# Nanobody variants against a DUF6894 domain-containing protein

The target was a DUF6894 domain-containing protein from Erythrobacteraceae.

Target sequence: MPDFRFFLERGNMRSREVSFDLPDLSVVGHVAKQFARQHAAREIGTGHLNLAQEVTVLDCTDAVVARYPLADFLCVE

Starting nanobody, numbered sequentially: QVQLQESGGGLVQAGGSLRLSCAASGSISNFNNLGWYRQAPGKEREFVAAIFADGSTSYRDSVKGRFTISRDNAKNTVYLQMNSLKPEDTAVYYCAAMPFTDWSQDSYWGQGTQVTVSS

Here is the predicted structure of the unmutated complex.
């Protein structure tokens, strides 16, 4: 199964990469959503959340195959 | 529900050009991620190019400078302009939409179009 790496970034700053072996691209959006929400929960725990971040997904060749704004995975009222 | 259909493939000599089109049966304006993938016989499907909602693009290193991805939201179409084609570019090319929508997480794929580059 292909390996995909996920991280959050804004400008020059990025989080640690998390790797998942996934069957294909059909599940990348769901994994990105779960990854983003877990990271946001940890940030909120420190009293801080940067909504300008994006989830970036790399394939095994380091190509960016998907990008999702963090804010698209959250509802803030 | 979005259906994708590729066209524009064919046989071309090395150094030639082709333009692939991917027509969608529904609106593509809500997809954050549109792209092209290819698969040669006996090989795994590989990423070629993507275009994101903000208009930025990403390419496989081996096609940078030769291929250009674009989108026309009014026509619900994604394009791949392929220049300076090489025999190594021979493959079936697939259009893909990797959406995030409210509850849908499925990727949509076309049936593929054959590109053959001869020397």
């Amino acid at each position: 199964m292909p390996d995909f790496r996920f991280f959050l970034e804004r400008g020059n700053m990025r989080s640690r990469e998390v790797s998942f072996d996934l069957p294909d691209l059909s599940v990348v959006g769901h994994v990105a959503k779960q990854f983003a929400r877990q990271h946001a929960a940890r940030e909120i725990g420190t009293g801080h959340l940067n909504l300008a971040q994006e989830v970036t997904v790399l394939d095994c060749t380091d190509a960016v195959v998907a990008r999702y704004p963090l804010a698209d995975f959250l509802c803030v009222e | 529900q979005v259906q994708l259909q590729e066209s524009g493939g064919g046989l071309v000599q090395a150094g030639g050009s082709l333009r692939l089109s991917c027509a969608a049966s529904g609106s593509i304006s809500n997809f954050n991620n549109l792209g092209w993938y290819r698969q040669a016989p006996g090989k795994e499907r590989e990423f070629v190019a993507a275009i994101f909602a903000d208009g930025s693009t990403s390419y496989r290193d081996s096609v940078k400078g030769r291929f250009t991805i674009s989108r026309d939201n009014a026509k619900n179409t994604v394009y791949l302009q392929m220049n300076s084609l090489k025999p190594e570019d021979t493959a079936v090319y697939y259009c893909a939409a990797m959406p995030f929508t409210d509850w849908s997480q499925d990727s949509y794929w076309g049936q593929g179009t054959q590109v053959t580059v001869s020397s």

All structures and binding effects described here were computed, not measured in a laboratory.

## N32D/A50V

The first candidate carried N32D in CDR1 and A50V in CDR2. N32 had grazed target R67, Y68, P69 and D72, and A50 had grazed target V64 and V65. According to the prediction, the variant bound worse than the parent sequence, the best design so far. It could not be placed reliably, leaving the cause unclear, and was dropped.

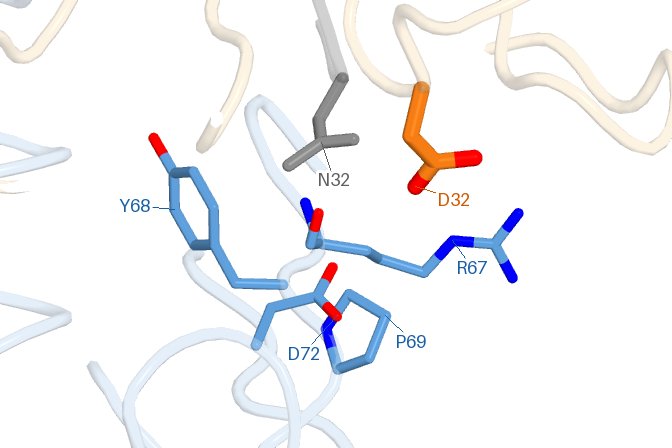
N32D near target R67, Y68, P69 and D72, with the old side chain gray, the new one orange and target residues blue. Each close-up shows one of several predicted models, with close polar atoms joined by dashes; the discussion ignores those that don't recur across predictions.

## F52Q

F52Q replaced a CDR2 ring that lay across target V64, V65, A66 and R67. Predicted recognition of the target was far poorer than in the parent sequence. No dependable binding mode emerged, probably because polar glutamine could not replace a broad nonpolar face on this strand.

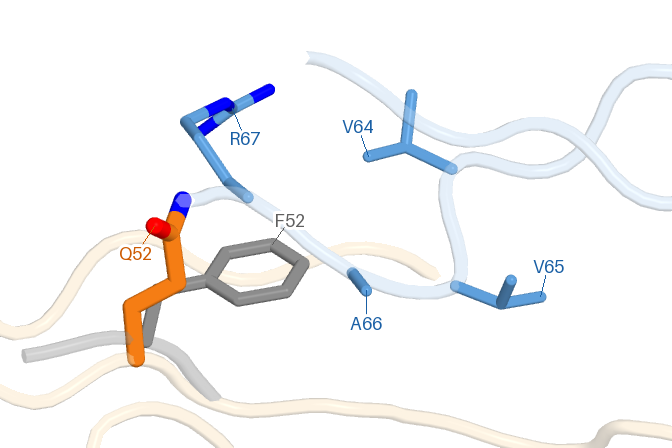
F52Q laid onto the parent pose, with target V64 to R67.

## N33I/S58Y/F100R/S107T

These edits spanned all three CDRs. N33 had touched target A66 and hydrogen-bonded to the R67 backbone, while S58 had touched target V64 and bonded to its backbone. F100 had contacted target D72, and S107 had brushed target L25 and S26. The edited binder was expected to attach less firmly. Its placement was uncertain; disrupted backbone hydrogen bonds may have contributed, but no edit was isolated.

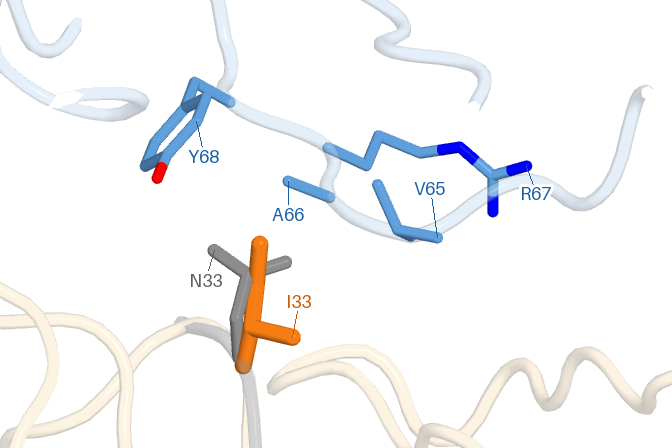
N33I laid onto the parent pose, with target V65 to Y68.

## D102A

D102A removed a CDR3 carboxylate that had no lasting target contact. The predicted effect was stronger binding, and the candidate became the parent sequence. The A102 backbone hydrogen-bonded to target K33, R37 and the D72 backbone, and the residue rested against target F73 and L74. Binder N32 gained contact with target P69, and F100 with target G29 and H30, although M98 left target L25. Removing a negative charge plausibly let the loop settle beside the target's acidic D72 and its nonpolar neighbors.

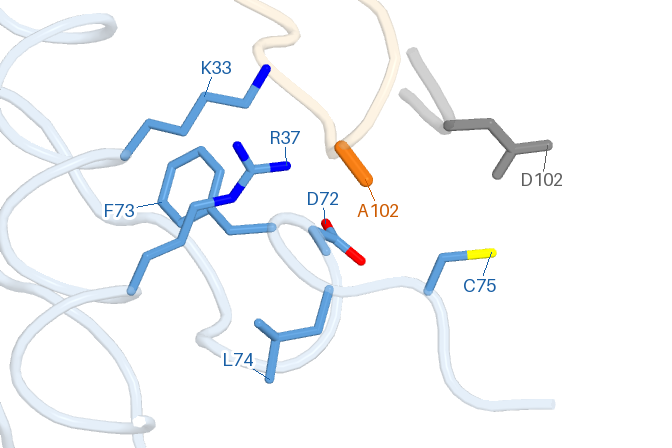
D102A with the old binder laid onto the new pose, near target K33, R37 and D72 to C75.

## F100A/W103Y/Q105N/S107L

In CDR3, F100 had contacted target G29, H30, Y68 and F73, W103 target C75, and Q105 target H30; S107 had no steady partner. The modelled consequence of the four edits was strengthened binding, and all were carried forward. A100 kept target Y68 and F73, and Y103 kept target C75. N105 met target G29 and H30 and hydrogen-bonded to K33. L107 covered target L25 and S26, and binder M98 regained target L25. Added nonpolar contact and less bulk may together have improved the fit against this helix.

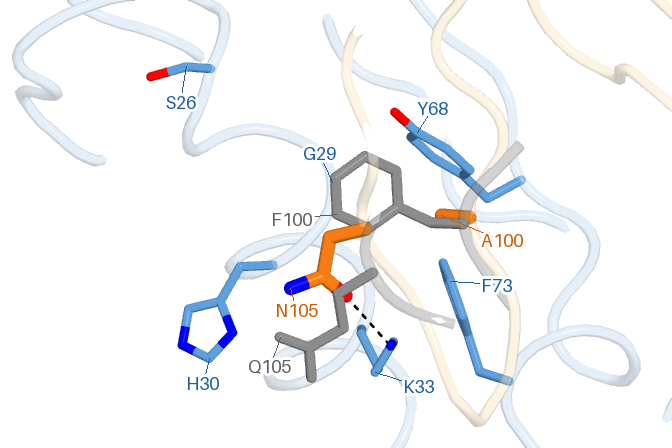
F100A and Q105N with target S26, G29, H30, K33, Y68 and F73.

## N33L/S56E

N33 had touched target A66 and Y68 and bonded to the R67 backbone; S56 in CDR2 had also hydrogen-bonded to target R67. For the N33L/S56E variant, predicted binding deteriorated sharply. No credible complex resulted, so a poorly fitting leucine could not be distinguished from an effect of the added charge.

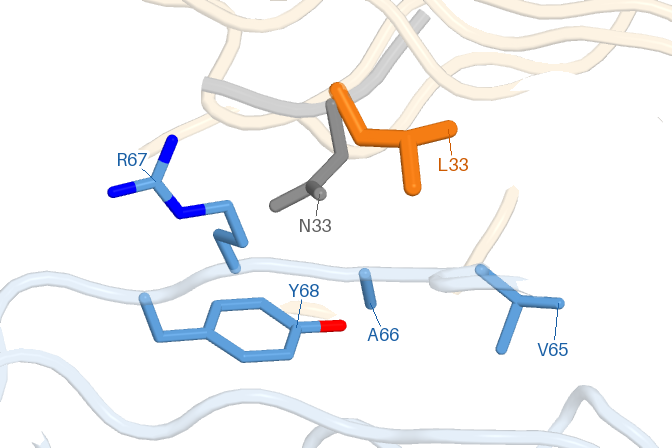
N33L laid onto the parent pose, with target V65 to Y68.

## N105S

N105S shortened a CDR3 residue that touched target G29 and H30 and hydrogen-bonded to K33. According to the prediction, the variant bound about as well as the parent sequence, which was retained. Serine made the same contacts, suggesting that either small polar residue sufficed, although binder T101 lost a backbone bond to target K33.

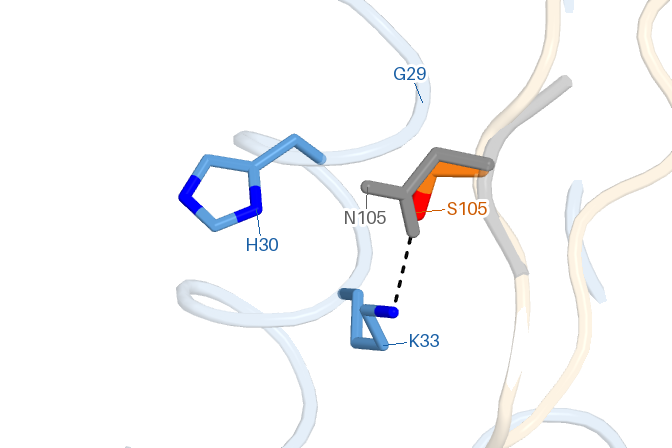
N105S with target G29, H30 and K33.

## F52Y/S58T

These CDR2 edits added a hydroxyl to F52, which spanned target V64 to R67, and a methyl to S58, which bonded to the target V64 backbone. Computed recognition was far poorer than in the parent sequence. The variant found no convincing pose, perhaps because the strand left little room for one or both additions.

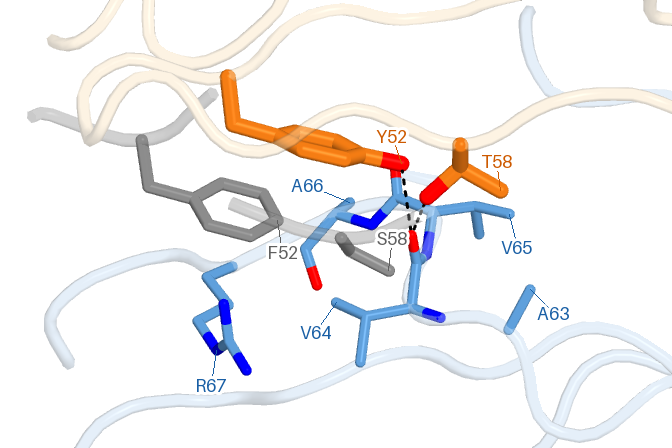
F52Y and S58T with target A63 to R67.

## A53S/P99R

Neither A53 in CDR2 nor P99 in CDR3 had consistently touched the target. Carrying A53S/P99R, the binder was expected to attach more firmly, and it became the parent sequence. The new residues also lacked steady contacts. Elsewhere, N32 reached target Y68, A100 reached target G29, and N105 bonded to the target S26 backbone while leaving H30; binder A102 lost its bond to target R37. An indirect change in loop shape was possible, but the contacts did not establish a cause.

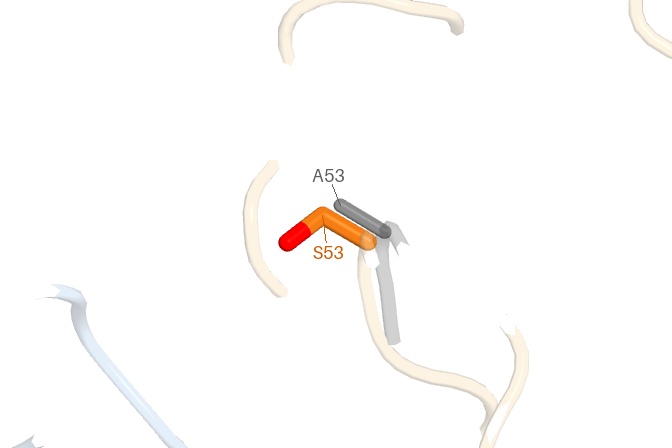
A53S, with no target residue close enough to be drawn.

## F52Y/S58V

This candidate paired tyrosine at F52, which lay along target V64 to R67, with valine at S58, the partner of the target V64 backbone. The predicted effect was much weaker binding. The pose was unresolved. Valine could not supply serine's side-chain hydrogen bond, but the tyrosine shared with F52Y/S58T was also a possible cause.

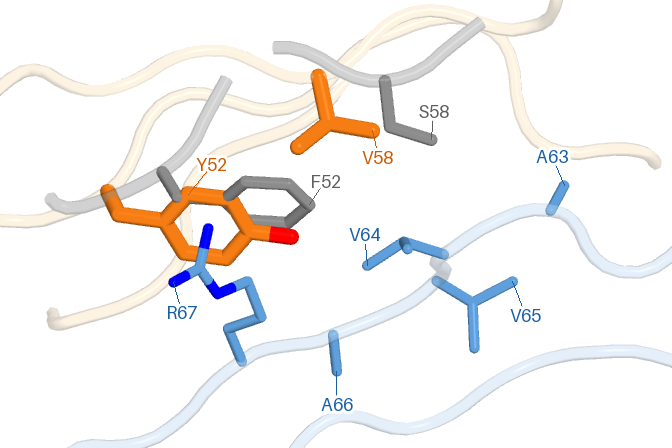
F52Y and S58V with target A63 to R67.

## N32P/A100V/S104D/L107F

N32 had touched target Y68 and bonded to D72, and A100 had contacted target G29, Y68 and F73. S104 had skimmed target K33, and L107 had covered target L25 and S26. The computed consequence of the edits was weakened binding. P32 lost the hydrogen bond, V100 added target K33, and D104 and F107 kept their predecessors' partners. Despite new hydrogen bonds elsewhere, A102 left target F73 and N105 left target S26 and G29, suggesting that larger side chains may have unseated CDR3.

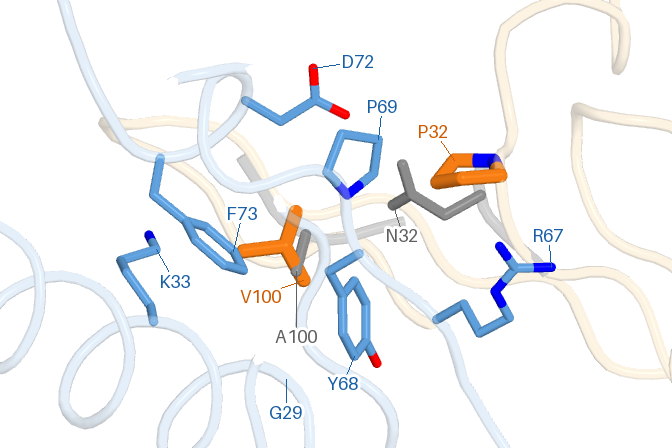
A100V and N32P with target G29, K33, R67 to P69, D72 and F73.

## S56D/L107W

S56 had only grazed target R67, while L107 had rested on target L25 and S26. For the S56D/L107W variant, modelled binding deteriorated. D56 formed a salt bridge with target R67, W107 kept the same partners, and binder D54 no longer sat near the like-charged target E54. However, F52 lost target V65 and M98 lost target L25, so lost packing may have outweighed better electrostatics.

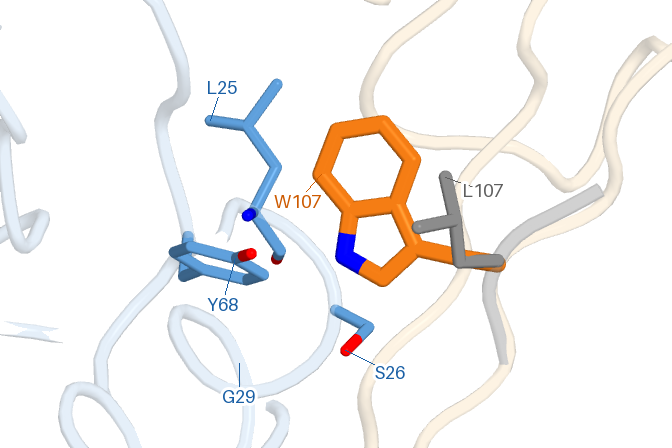
L107W with target L25, S26, G29 and Y68.

## T101Q

T101Q altered a CDR3 residue whose backbone hydrogen-bonded to target K33. According to the prediction, the variant bound much like the parent sequence, and it was not adopted. The bond persisted, as suited a main-chain interaction. Further backbone bonds, from A102 to target K33 and R37 and from S104 to target K33, brought no evident benefit.

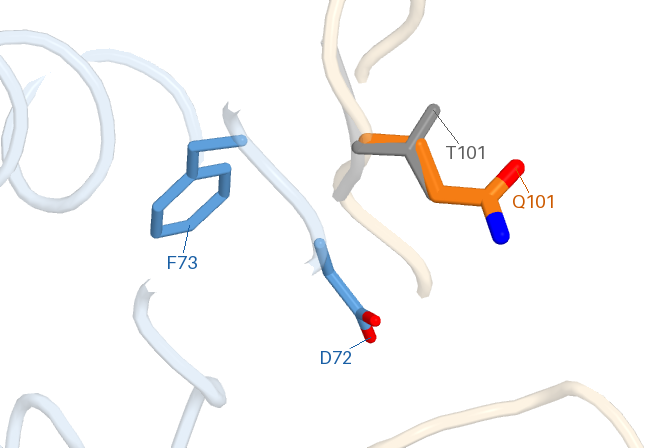
T101Q with target D72 and F73.

## S56W/S104R

S56 and S104 had lightly touched target R67 and K33, respectively. In the S56W/S104R variant, predicted recognition roughly equalled that of the parent sequence, which was kept. W56 lay against target V64 and R67, while R104 had no steady partner. Lost bonds from N32 to target D72 and from T101 to target K33 may have offset the added packing.

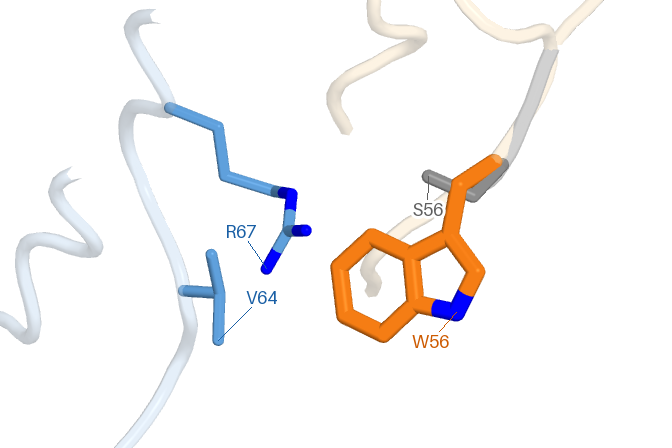
S56W with target V64 and R67.

## N33V/T101S/A102L/Y103F

N33 had engaged target A66 and the R67 backbone, T101 target K33, A102 target D72 and F73, and Y103 target C75. With the four edits, the binder was expected to attach about as firmly, and the parent sequence stayed. V33 kept only target A66, S101 and F103 made little contact, and N32 lost its bond to target D72. L102 kept alanine's contacts and added target C75 and a backbone bond to K33, possibly compensating.

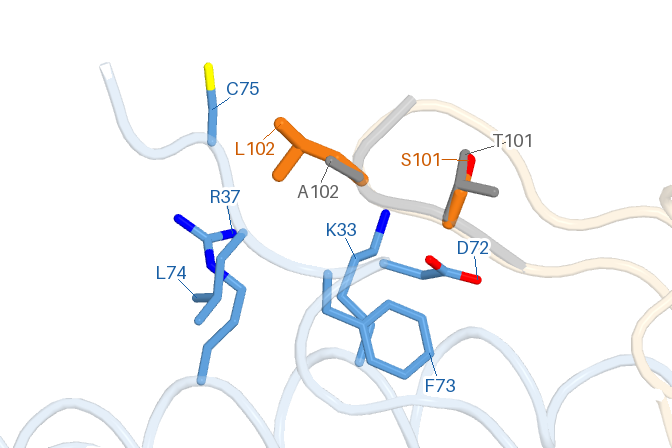
A102L and T101S with target K33, R37 and D72 to C75.

## N33L

N33L alone replaced the CDR1 asparagine that touched target A66 and bonded to the R67 backbone. The predicted effect was much weaker binding. L33 kept target A66 but lost the bond, and the pose shifted, separating A100 from target G29 and framework W109 from target L25. Because the N33V-containing candidate had tolerated losing that bond, leucine's size or shape probably contributed.

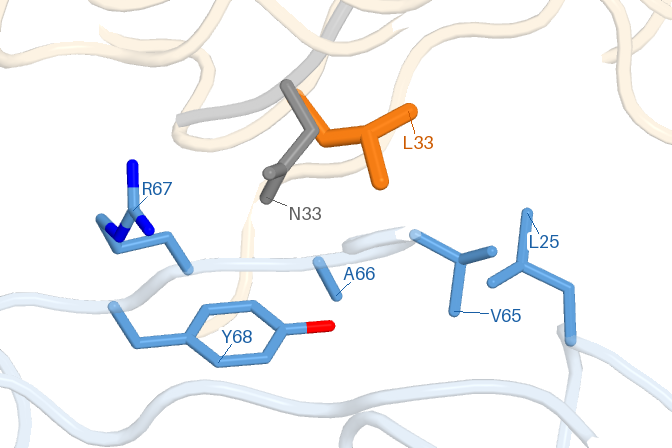
N33L with target L25 and V65 to Y68.

## F52Y/N105Y

F52 had covered target V64 to R67, and N105 had touched target G29 and bonded to the S26 backbone. For the F52Y/N105Y variant, computed binding deteriorated greatly. No reliable arrangement was obtained. Every candidate containing F52Y fared similarly, implicating the added hydroxyl, although that edit was never tested alone.

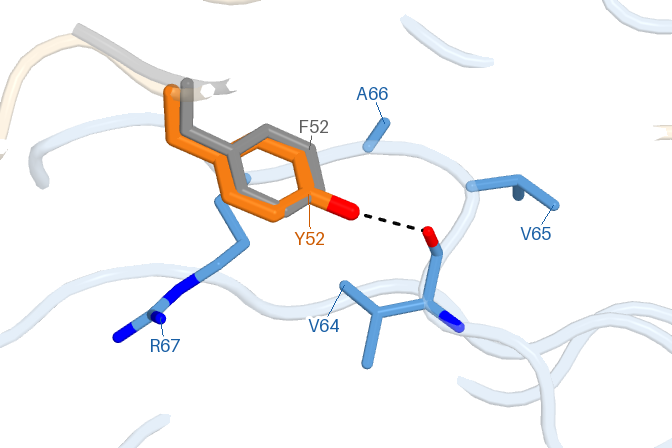
F52Y with target V64 to R67.

## Final design and target preferences

The best design carried A53S/P99R/F100A/D102A/W103Y/Q105N/S107L and was predicted to bind far better than the start, in a well-defined pose.

Final sequence: QVQLQESGGGLVQAGGSLRLSCAASGSISNFNNLGWYRQAPGKEREFVAAIFSDGSTSYRDSVKGRFTISRDNAKNTVYLQMNSLKPEDTAVYYCAAMRATAYSNDLYWGQGTQVTVSS

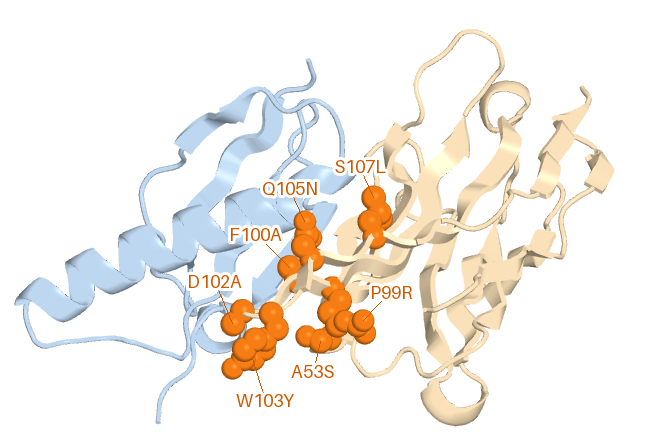
The final complex, with the target pale blue, the binder pale orange and side chains that differ from the start as orange spheres.

Along target A63 to R67, the predictions favored nonpolar packing from binder F47 and F52, with N33 and S58 hydrogen-bonding to the target backbone. Nearby, binder N32 engaged target Y68 and D72. Target L25 was best met by a hydrophobic cluster of binder Y37, M98, L107 and W109.

In CDR3, the predictions favored alanine at 100 against target G29, Y68 and F73, and a small polar residue, asparagine or serine, at 105. Position 102 favored a nonpolar residue whose backbone could pair with target D72, while binder Y103 lay against target C75. Binder positions 56, 101 and 104 tolerated some variation.

The predictions argued most directly against aspartate at binder position 102, glutamine at 52 and leucine at 33. Tyrosine at 52, replacements for S58 and aromatic residues at 107 were also disfavored, though only in combination with other edits. Extra hydrogen bonds or a salt bridge did not ensure better predicted binding, and keeping the packing on the target's strand and L25 appeared to matter more.